Engineer: A loop tryptophan sits beside a patch of alanines and leucines on our target, the DUF1016 N-terminal domain-containing protein from Enemella evansiae.

The target sequence is: MGDIEGSAAHGELIDAIVSALDAGRARAMASVARERFATYHAIGSAILARQQAQGWGSQVIKRLAADLRMRFPDQTGLGVRNLHYMRKVALAWPDPNCAAAAAQLPWGHVIVLLD

The starting minibinder, 94 residues long, is: SRYRKAIIAIVKEVIELYRELAESVGNPHAEKVLNIMEEALKEFAKSGRSLEEYYRKPKKRVRKSAKNPKDFKKMKKILDAVMSTIEEKVSELN

Folding the sequences together gives this model.
């Protein structure tokens, strides 16, 4: 049977370990969000570059989405609606470093502000 | 208390984050929602009222301030997103 001080020290150790695990999980999730945003921003920038070079109608994104679905059938998030938002993000924040605040948020929260 | 002061700081930080984004894209519904949330935060900071009341009061005010059901739907989506960010950061205080 441990003493009361030993039990408190054990509880404090467990609390420290739980805190470290939670912090690590939070950082990993934040990193995933930032990488997703960076990827979507890069895709949006490519779409804008195409628009500048060749002009553009609403059908270009629809065709692009169809072609991407064929090439990357297992990749989610490449639908017409989401490609449209990727373009809007790149238009709103041309420099991804200026978009640091947006990169902190889940994609769903960013697109709420673009509507 | 120290916990209460931390919550107020988190809410201020989140409101500022979303305001910066809303201004850069020009979203007037977001500006209205964030103003409502900021005023409610000032009331929360002055009183000893519960955090639950802070979550509830902006919802009521957004409903009353919306001109029509379509505006309300947009403002509610924004409010829910900002509140979700606040709740996540508050949960990390432990």
């Amino acid at each position: 049977m441990g003493d009361i001080e030993g039990s408190a020290a054990h509880g404090e150790l467990i609390d420290a370990i739980v805190s470290a695990l939670d912090a690590g999980r939070a950082r990993a999730m934040a990193s995933v969000a930032r990488e997703r945003f960076a990827t979507y921003h890069a895709i949006g920038s490519a779409i804008l570059a195409r628009q500048q070079a060749q002009g553009w109608g609403s059908q270009v994104i629809k065709r692009l989405a169809a072609d991407l679905r064929m090439r990357f059938p297992d990749q989610t998030g490449l639908g017409v609606r989401n490609l449209h938002y990727m373009r809007k993000v790149a238009l709103a924040w041309p420099d991804p470093n200026c978009a640091a605040a947006a990169a902190q948020l889940p994609w769903g929260h960013v697109i709420v502000l673009l509507d | 208390s120290r916990y209460r002061k931390a919550i107020i700081a988190i809410v201020k930080e989140v409101i500022e984050l979303y305001r910066e984004l809303a201004e850069s894209v020009g979203n007037p519904h977001a500006e209205k929602v964030l103003n409502i949330m900021e005023e409610a935060l000032k009331e929360f900071a002055k009183s000893g009222r519960s955090l639950e009341e802070y979550y509830r009061k902006p919802k009521k005010r957004v409903r009353k301030s919306a001109k029509n059901p379509k505006d309300f739907k947009k403002m509610k989506k924004i409010l829910d997103a900002v509140m979700s960010t606040i709740e996540e950061k508050v949960s990390e205080l432990n």

How do they meet?

Analyst: Every structure and binding effect we discuss is computed rather than measured. From binder helix 1, L17, L21 and V25 cover a patch formed by the target's W93, A101, A102, L105, L113 and L114. Binder Y18, S24 and N27 hydrogen-bond to the target's H109, W93 and L113 backbone, respectively. From helix 4, I78 and A81 rest against target V112 and H109.

Engineer: What comes of I78V, T85Y and E92L, all in helix 4?

Analyst: The predicted effect is positive, and this becomes the running best. Binder T85 only grazes target L105 and H109, whereas Y85 lies against P106, and aromatic rings often pair well with proline. V78 keeps the contact with target V112, and L92 is marginal, as E92 was. The tyrosine is a plausible contributor, but its effect is not isolated.

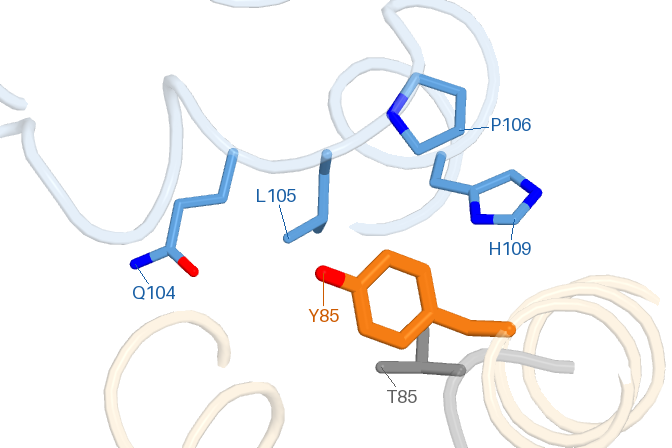
T85Y near target Q104, L105, P106 and H109, with the old side chain gray, the new one orange and target residues blue. Only one of the repeated predictions is pictured each time, with dashes for its possible hydrogen bonds; the description keeps to bonds found in a majority of the models.

Engineer: What about R4K and I8V in helix 1, with R49E in a loop?

Analyst: They are predicted to be harmless, without benefit, so the running best stands. None of these positions has a lasting contact with the target before or after, which may be why even a charge reversal is tolerated.

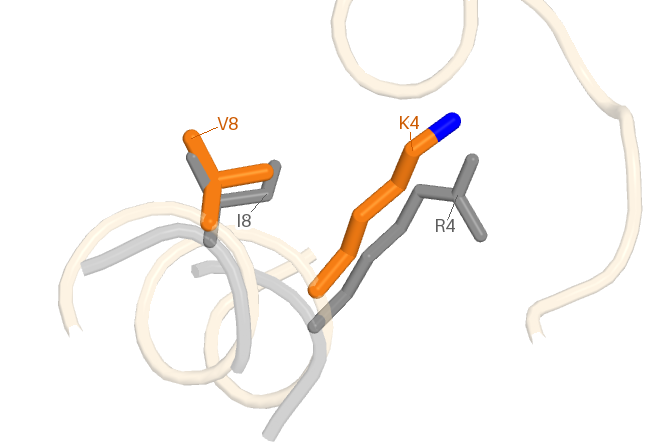
R4K and I8V, with no target residue near enough to draw.

Engineer: How does a design with Y18S, K74N and L92E fare?

Analyst: It is expected to reduce affinity and is dropped. Serine keeps the hydrogen bond to target H109 but loses the ring's contact with L105 and L113. In helix 4, N74 and E92 give up only faint contacts. Uncovering those leucines may be the cost, though the three substitutions cannot be separated.

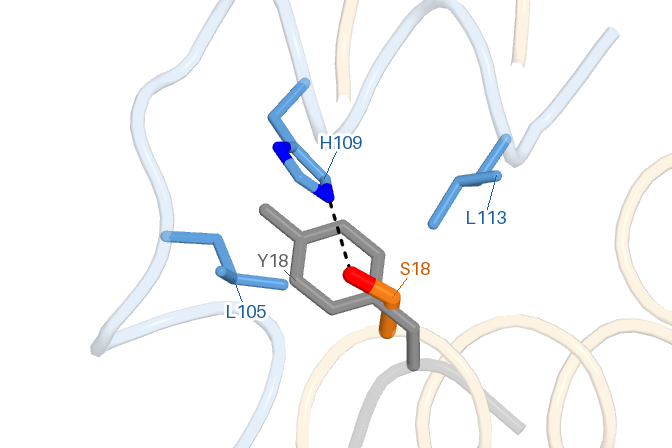
Y18S beside target L105, H109 and L113.

Engineer: And L21V and Y85M, together with A30L in helix 2?

Analyst: The predicted effect is neutral, and none is kept. The smaller V21 retains target W93, A101, A102 and L113 but loses L105. Binder L30 settles against target L113, which alanine hardly reached, and M85 takes over the tyrosine's contact with P106. Each could be neutral, or gains and losses could cancel.

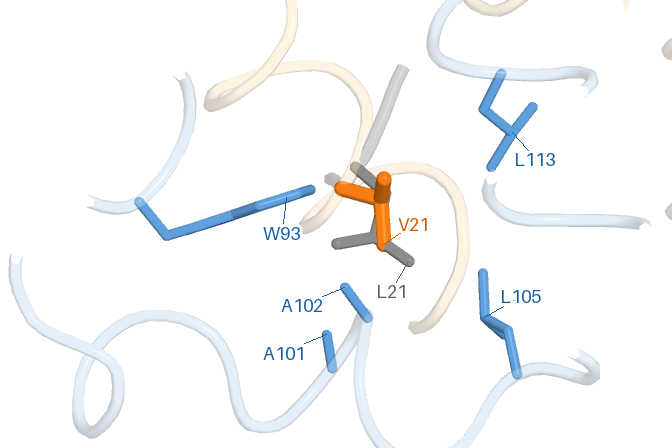
L21V among target W93, A101, A102, L105 and L113.

Engineer: What happens with L21K, V25L and A30M?

Analyst: That design is strongly disfavored by the calculation. In the running best, L21 occupies the nonpolar patch, V25 leans on target W93 and A30 skims L113. The variant cannot be placed reliably on the target, so there are no new contacts to read. Burying a charged lysine is costly and makes L21K the natural suspect, but that is an inference from chemistry.

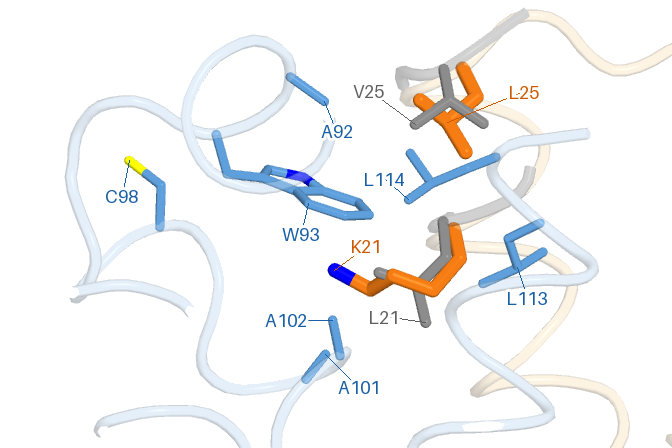
L21K and V25L, with target residues including W93, A101, A102, L113 and L114.

Engineer: Suppose the substitutions are Y18M, V25Y and E88W.

Analyst: They are predicted to diminish binding and are left behind. Methionine still covers target L105 and L113 and touches H109, but without the hydrogen bond. Binder Y25 extends beyond target W93 to A92, L113 and L114, bonding to the L114 backbone, while W88 in helix 4 gains a firmer contact with M29. Binder V78 loses target V112. With so much added contact, the interface offers no clear explanation.

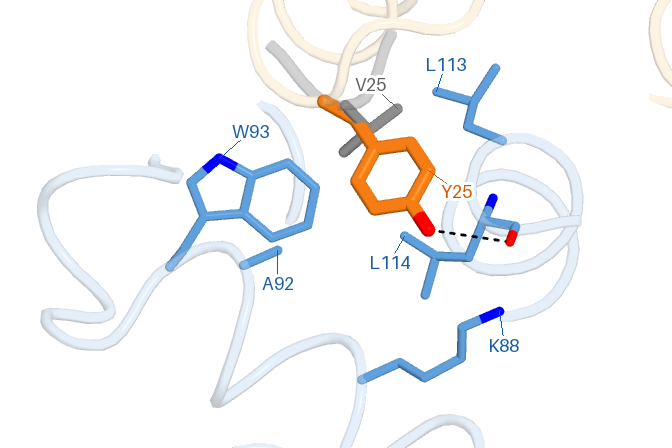
V25Y near target A92, W93, L113 and L114.

Engineer: What does R49K do alone?

Analyst: The calculation is indifferent to it, and R49 stays. One positive side chain replaces another in a binder loop, and neither engages the target steadily.

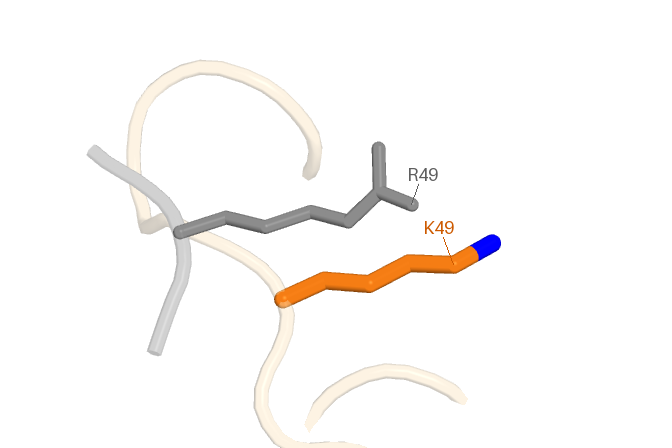
R49K, with no target residue within drawing range.

Engineer: And A81V, in helix 4?

Analyst: It is expected to leave affinity about the same, so it is not adopted. Valine keeps alanine's contact with target H109 and adds V112. Other contacts shift in both directions: binder L21, for instance, gains target V110 but loses A101 and L105. There seems to be room for a slightly larger nonpolar group, with no net reward.

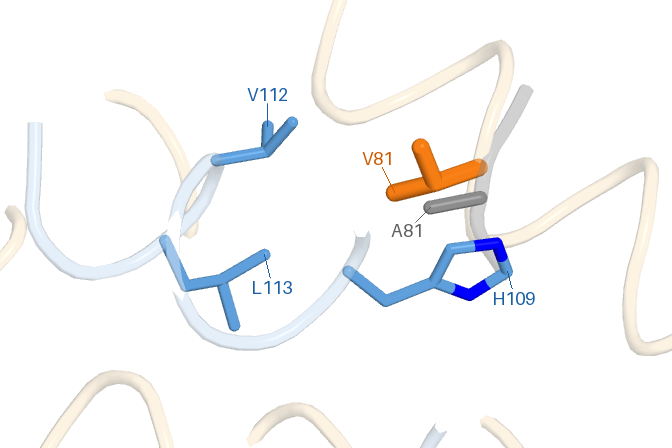
A81V beside target H109, V112 and L113.

Engineer: What about L21V by itself?

Analyst: It is predicted to boost binding and joins the running best. Here valine reaches the same target residues as leucine: W93, A101, A102, L105 and L113. Nearby, binder E20 gains contact with target A101, and S24 trades its hydrogen bond to W93 for packing. A shorter side chain may let helix 1 seat more comfortably. This also suggests that A30L, Y85M or both offset the valine earlier.

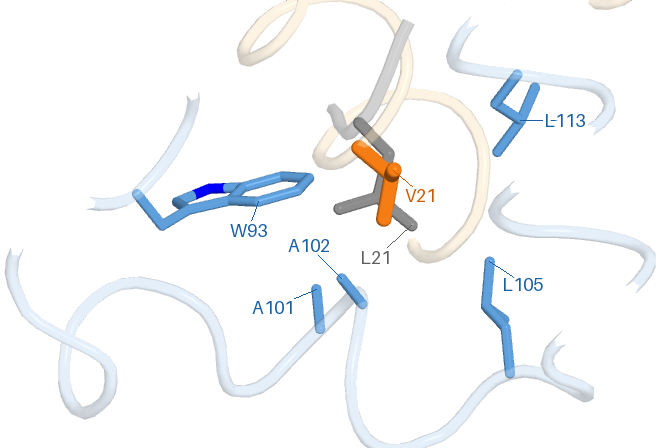
L21V facing target W93, A101, A102, L105 and L113.

Engineer: From there, how do L17M, V21F and A81S do?

Analyst: The predicted effect is strongly negative, and the running best holds. M17 keeps leucine's contacts with target A101, Q104 and L105, and S81 adds a hydrogen bond to H109. F21 touches everything valine did plus target V110 and L114, while binder V25 loses L114. The ring may be too bulky for the patch, which fits valine's advantage over leucine, but the other substitutions could share the blame.

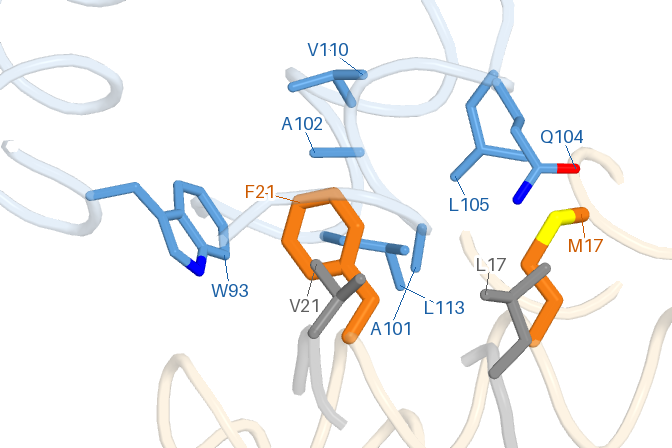
V21F and L17M, with target residues including W93, A101, Q104, L105 and V110.

Engineer: Take Y18Q, V25K and Y85W. What is the result?

Analyst: They are expected to reduce affinity sharply and are discarded. Q18 preserves the hydrogen bond to target H109 and the contact with L105, but no longer lies against H109 or L113. K25 bonds to the backbone of target A92, yet brings a charge beside W93 and L114, where valine was nonpolar. W85 spreads from target P106 onto L105 and H109. Polar groups at 18 and 25 plausibly suit this greasy surface poorly.

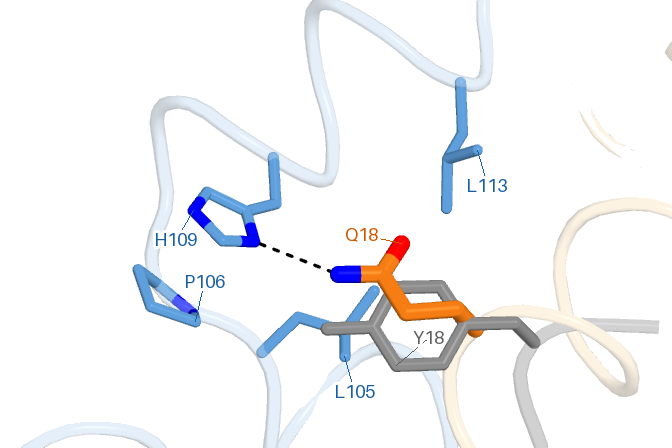
Y18Q near target L105, P106, H109 and L113.

Engineer: What of A6R and S24Q in helix 1, with K89H in helix 4?

Analyst: This design is favored by the calculation and becomes the running best. Neither A6 nor K89 had a stable contact. Now R6 lies against target V18 and forms a salt bridge with D22, despite the nearby positive charge of R25, while H89 meets target A26 and M29. Q24 keeps serine's packing against target W93 and adds a hydrogen bond. Engaging a second region may explain the gain, though credit belongs to the set.

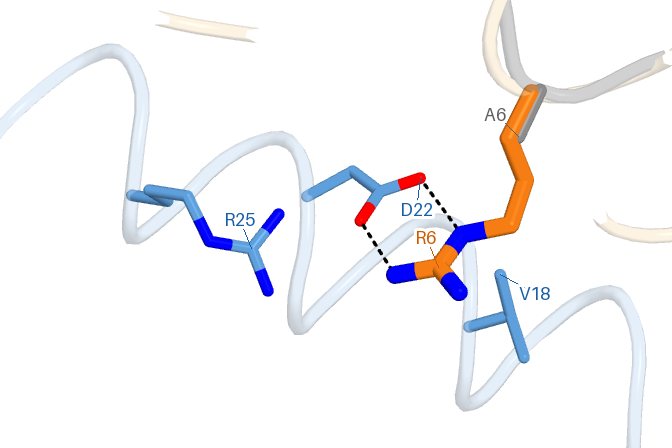
A6R near target V18, D22 and R25, with the old binder laid onto the new pose.

Engineer: How about Y18F, K46G and S91A?

Analyst: They are predicted to be harmless but no help, and are not carried forward. Phenylalanine lacks the hydroxyl that bonds to target H109, yet its ring covers L105, H109 and L113. Binder positions 46, in helix 2, and 91, in helix 4, have no steady partner on the target either way.

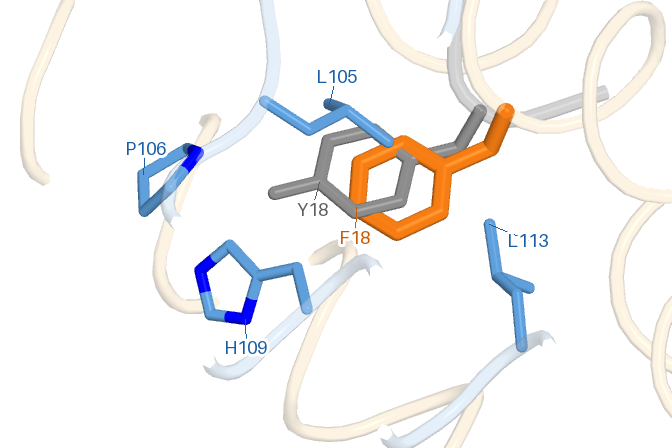
Y18F beside target L105, P106, H109 and L113.

Engineer: And E20Q, L41A and E53D, in helices 1, 2 and 3?

Analyst: Predicted binding is essentially unchanged, as is the running best. Q20 touches target A101 just as glutamate does, suggesting that this contact needs no charge. Binder positions 41 and 53 remain outside the interface.

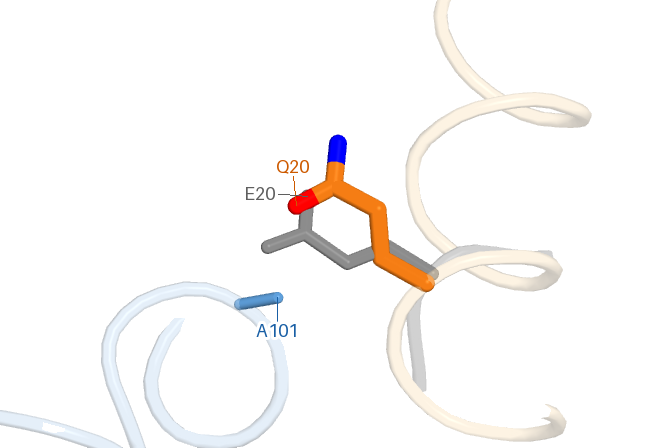
E20Q next to target A101.

Engineer: What does Y18F do without companions?

Analyst: Its predicted effect is neutral, so tyrosine stays. Again the hydrogen bond to target H109 goes while the ring remains against L105 and L113. The hydroxyl therefore looks dispensable. Serine and glutamine keep that bond in disfavored designs, which points to the ring as the more valuable part.

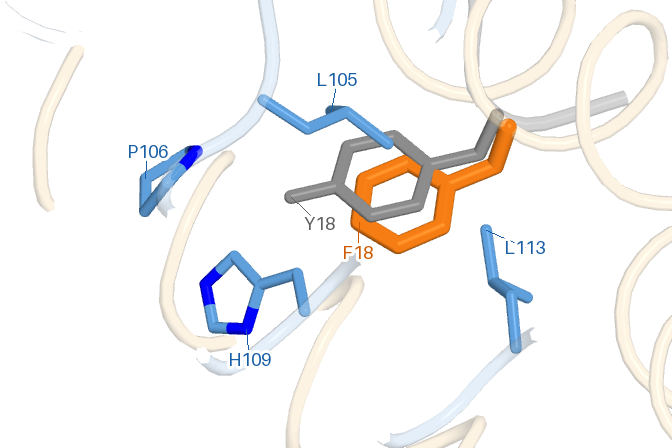
Y18F alone, with target L105, P106, H109 and L113.

Engineer: Where do E20P, Q24N and S84Y lead?

Analyst: They are predicted to be harmful and are set aside. P20 still touches target A101, N24 still bonds to W93, and Y84, like serine, only brushes H109. However, binder L17 loses target A101 and L105, and Y18 loses L113 while gaining packing against H109. Proline cannot donate a backbone hydrogen bond, so it may distort helix 1 and displace its neighbors.

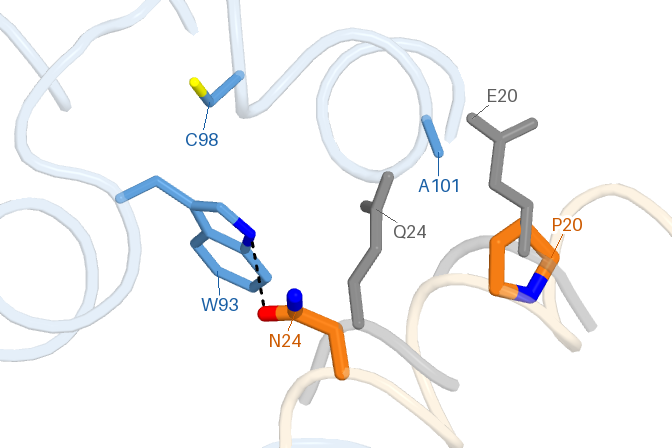
Q24N and E20P near target W93, C98 and A101.

Engineer: What follows from R6I, A81N and H89W?

Analyst: The calculation disfavors them, and the running best stays. Isoleucine loses the arginine's salt bridge with target D22 and its contact with V18. W89 does not hold A26 and M29 as histidine did, and binder R2 leaves target I14. N81 still meets target H109. Retreat from the second region is a likely cause, without singling out one substitution.

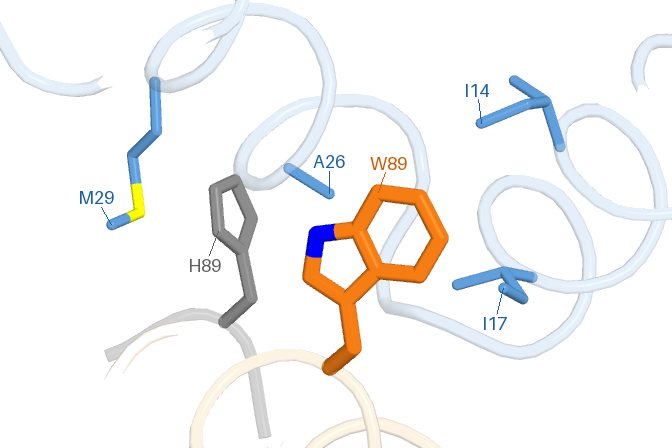
H89W with target I14, I17, A26 and M29.

Engineer: And K5R, in helix 1?

Analyst: It is expected to make little difference to affinity and is not kept. Lysine has no steady contact, whereas arginine forms a salt bridge with target D15. Ion pairs exposed to water often contribute little, which may be the case here.

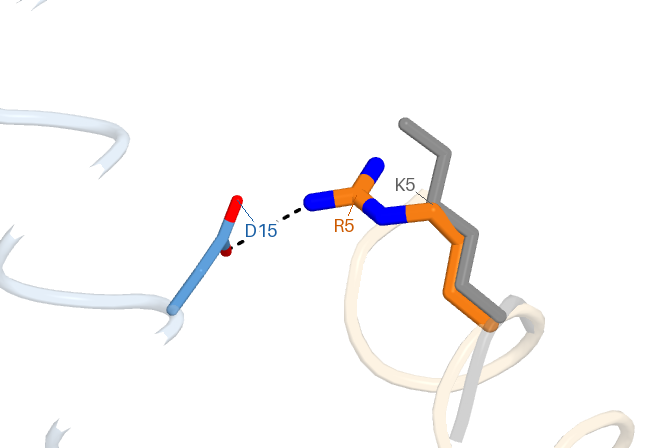
K5R beside target D15.

Engineer: Which design is best overall?

Analyst: The one carrying A6R, L21V, S24Q, I78V, T85Y, K89H and E92L. It is strongly favored over the start by the calculation, and its interface is predicted with confidence.

Its sequence is: SRYRKRIIAIVKEVIELYREVAEQVGNPHAEKVLNIMEEALKEFAKSGRSLEEYYRKPKKRVRKSAKNPKDFKKMKKVLDAVMSYIEEHVSLLN

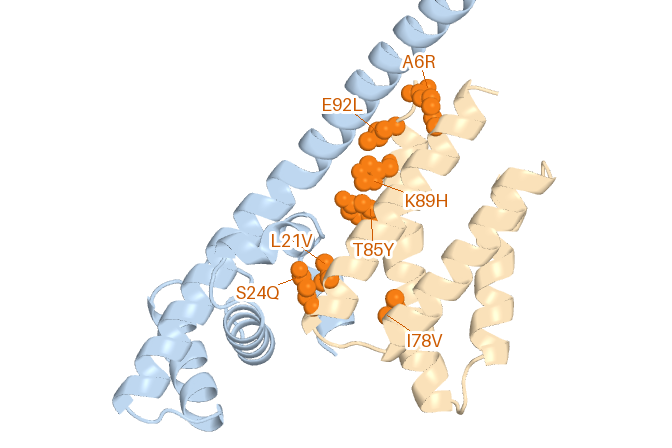
The whole final complex, with the target pale blue, the binder pale orange and side chains that differ from the start as orange spheres.

Engineer: So what does this target want from a binder?

Analyst: The predictions favor nonpolar coverage of target W93, A101, A102, L105 and L113. That means a compact valine at binder position 21, the only substitution predicted to help on its own, flanked by L17 and V25. Position 18 appears to want an aromatic ring, either tyrosine or phenylalanine. At the rim, binder Q24 hydrogen-bonds to target W93, and N27 to the L113 backbone.

In helix 4, the favored design has small nonpolar residues at 78 and 81 and tyrosine at 85 against target P106. It also reaches the second region, with binder R2 and R6 pairing with target D15 and D22, and binder E88, H89 and L92 gathering around target M29. The gains in these areas come from grouped substitutions, so individual credit is uncertain.

With the same caution, the predictions argue against lysine or a bulky ring at binder positions 21 and 25, losing the ring at 18, proline within helix 1, and giving up the contacts at 6 and 89. Extra contacts alone do not reliably enhance predicted affinity; side chains that match the size and polarity of the surface fare better.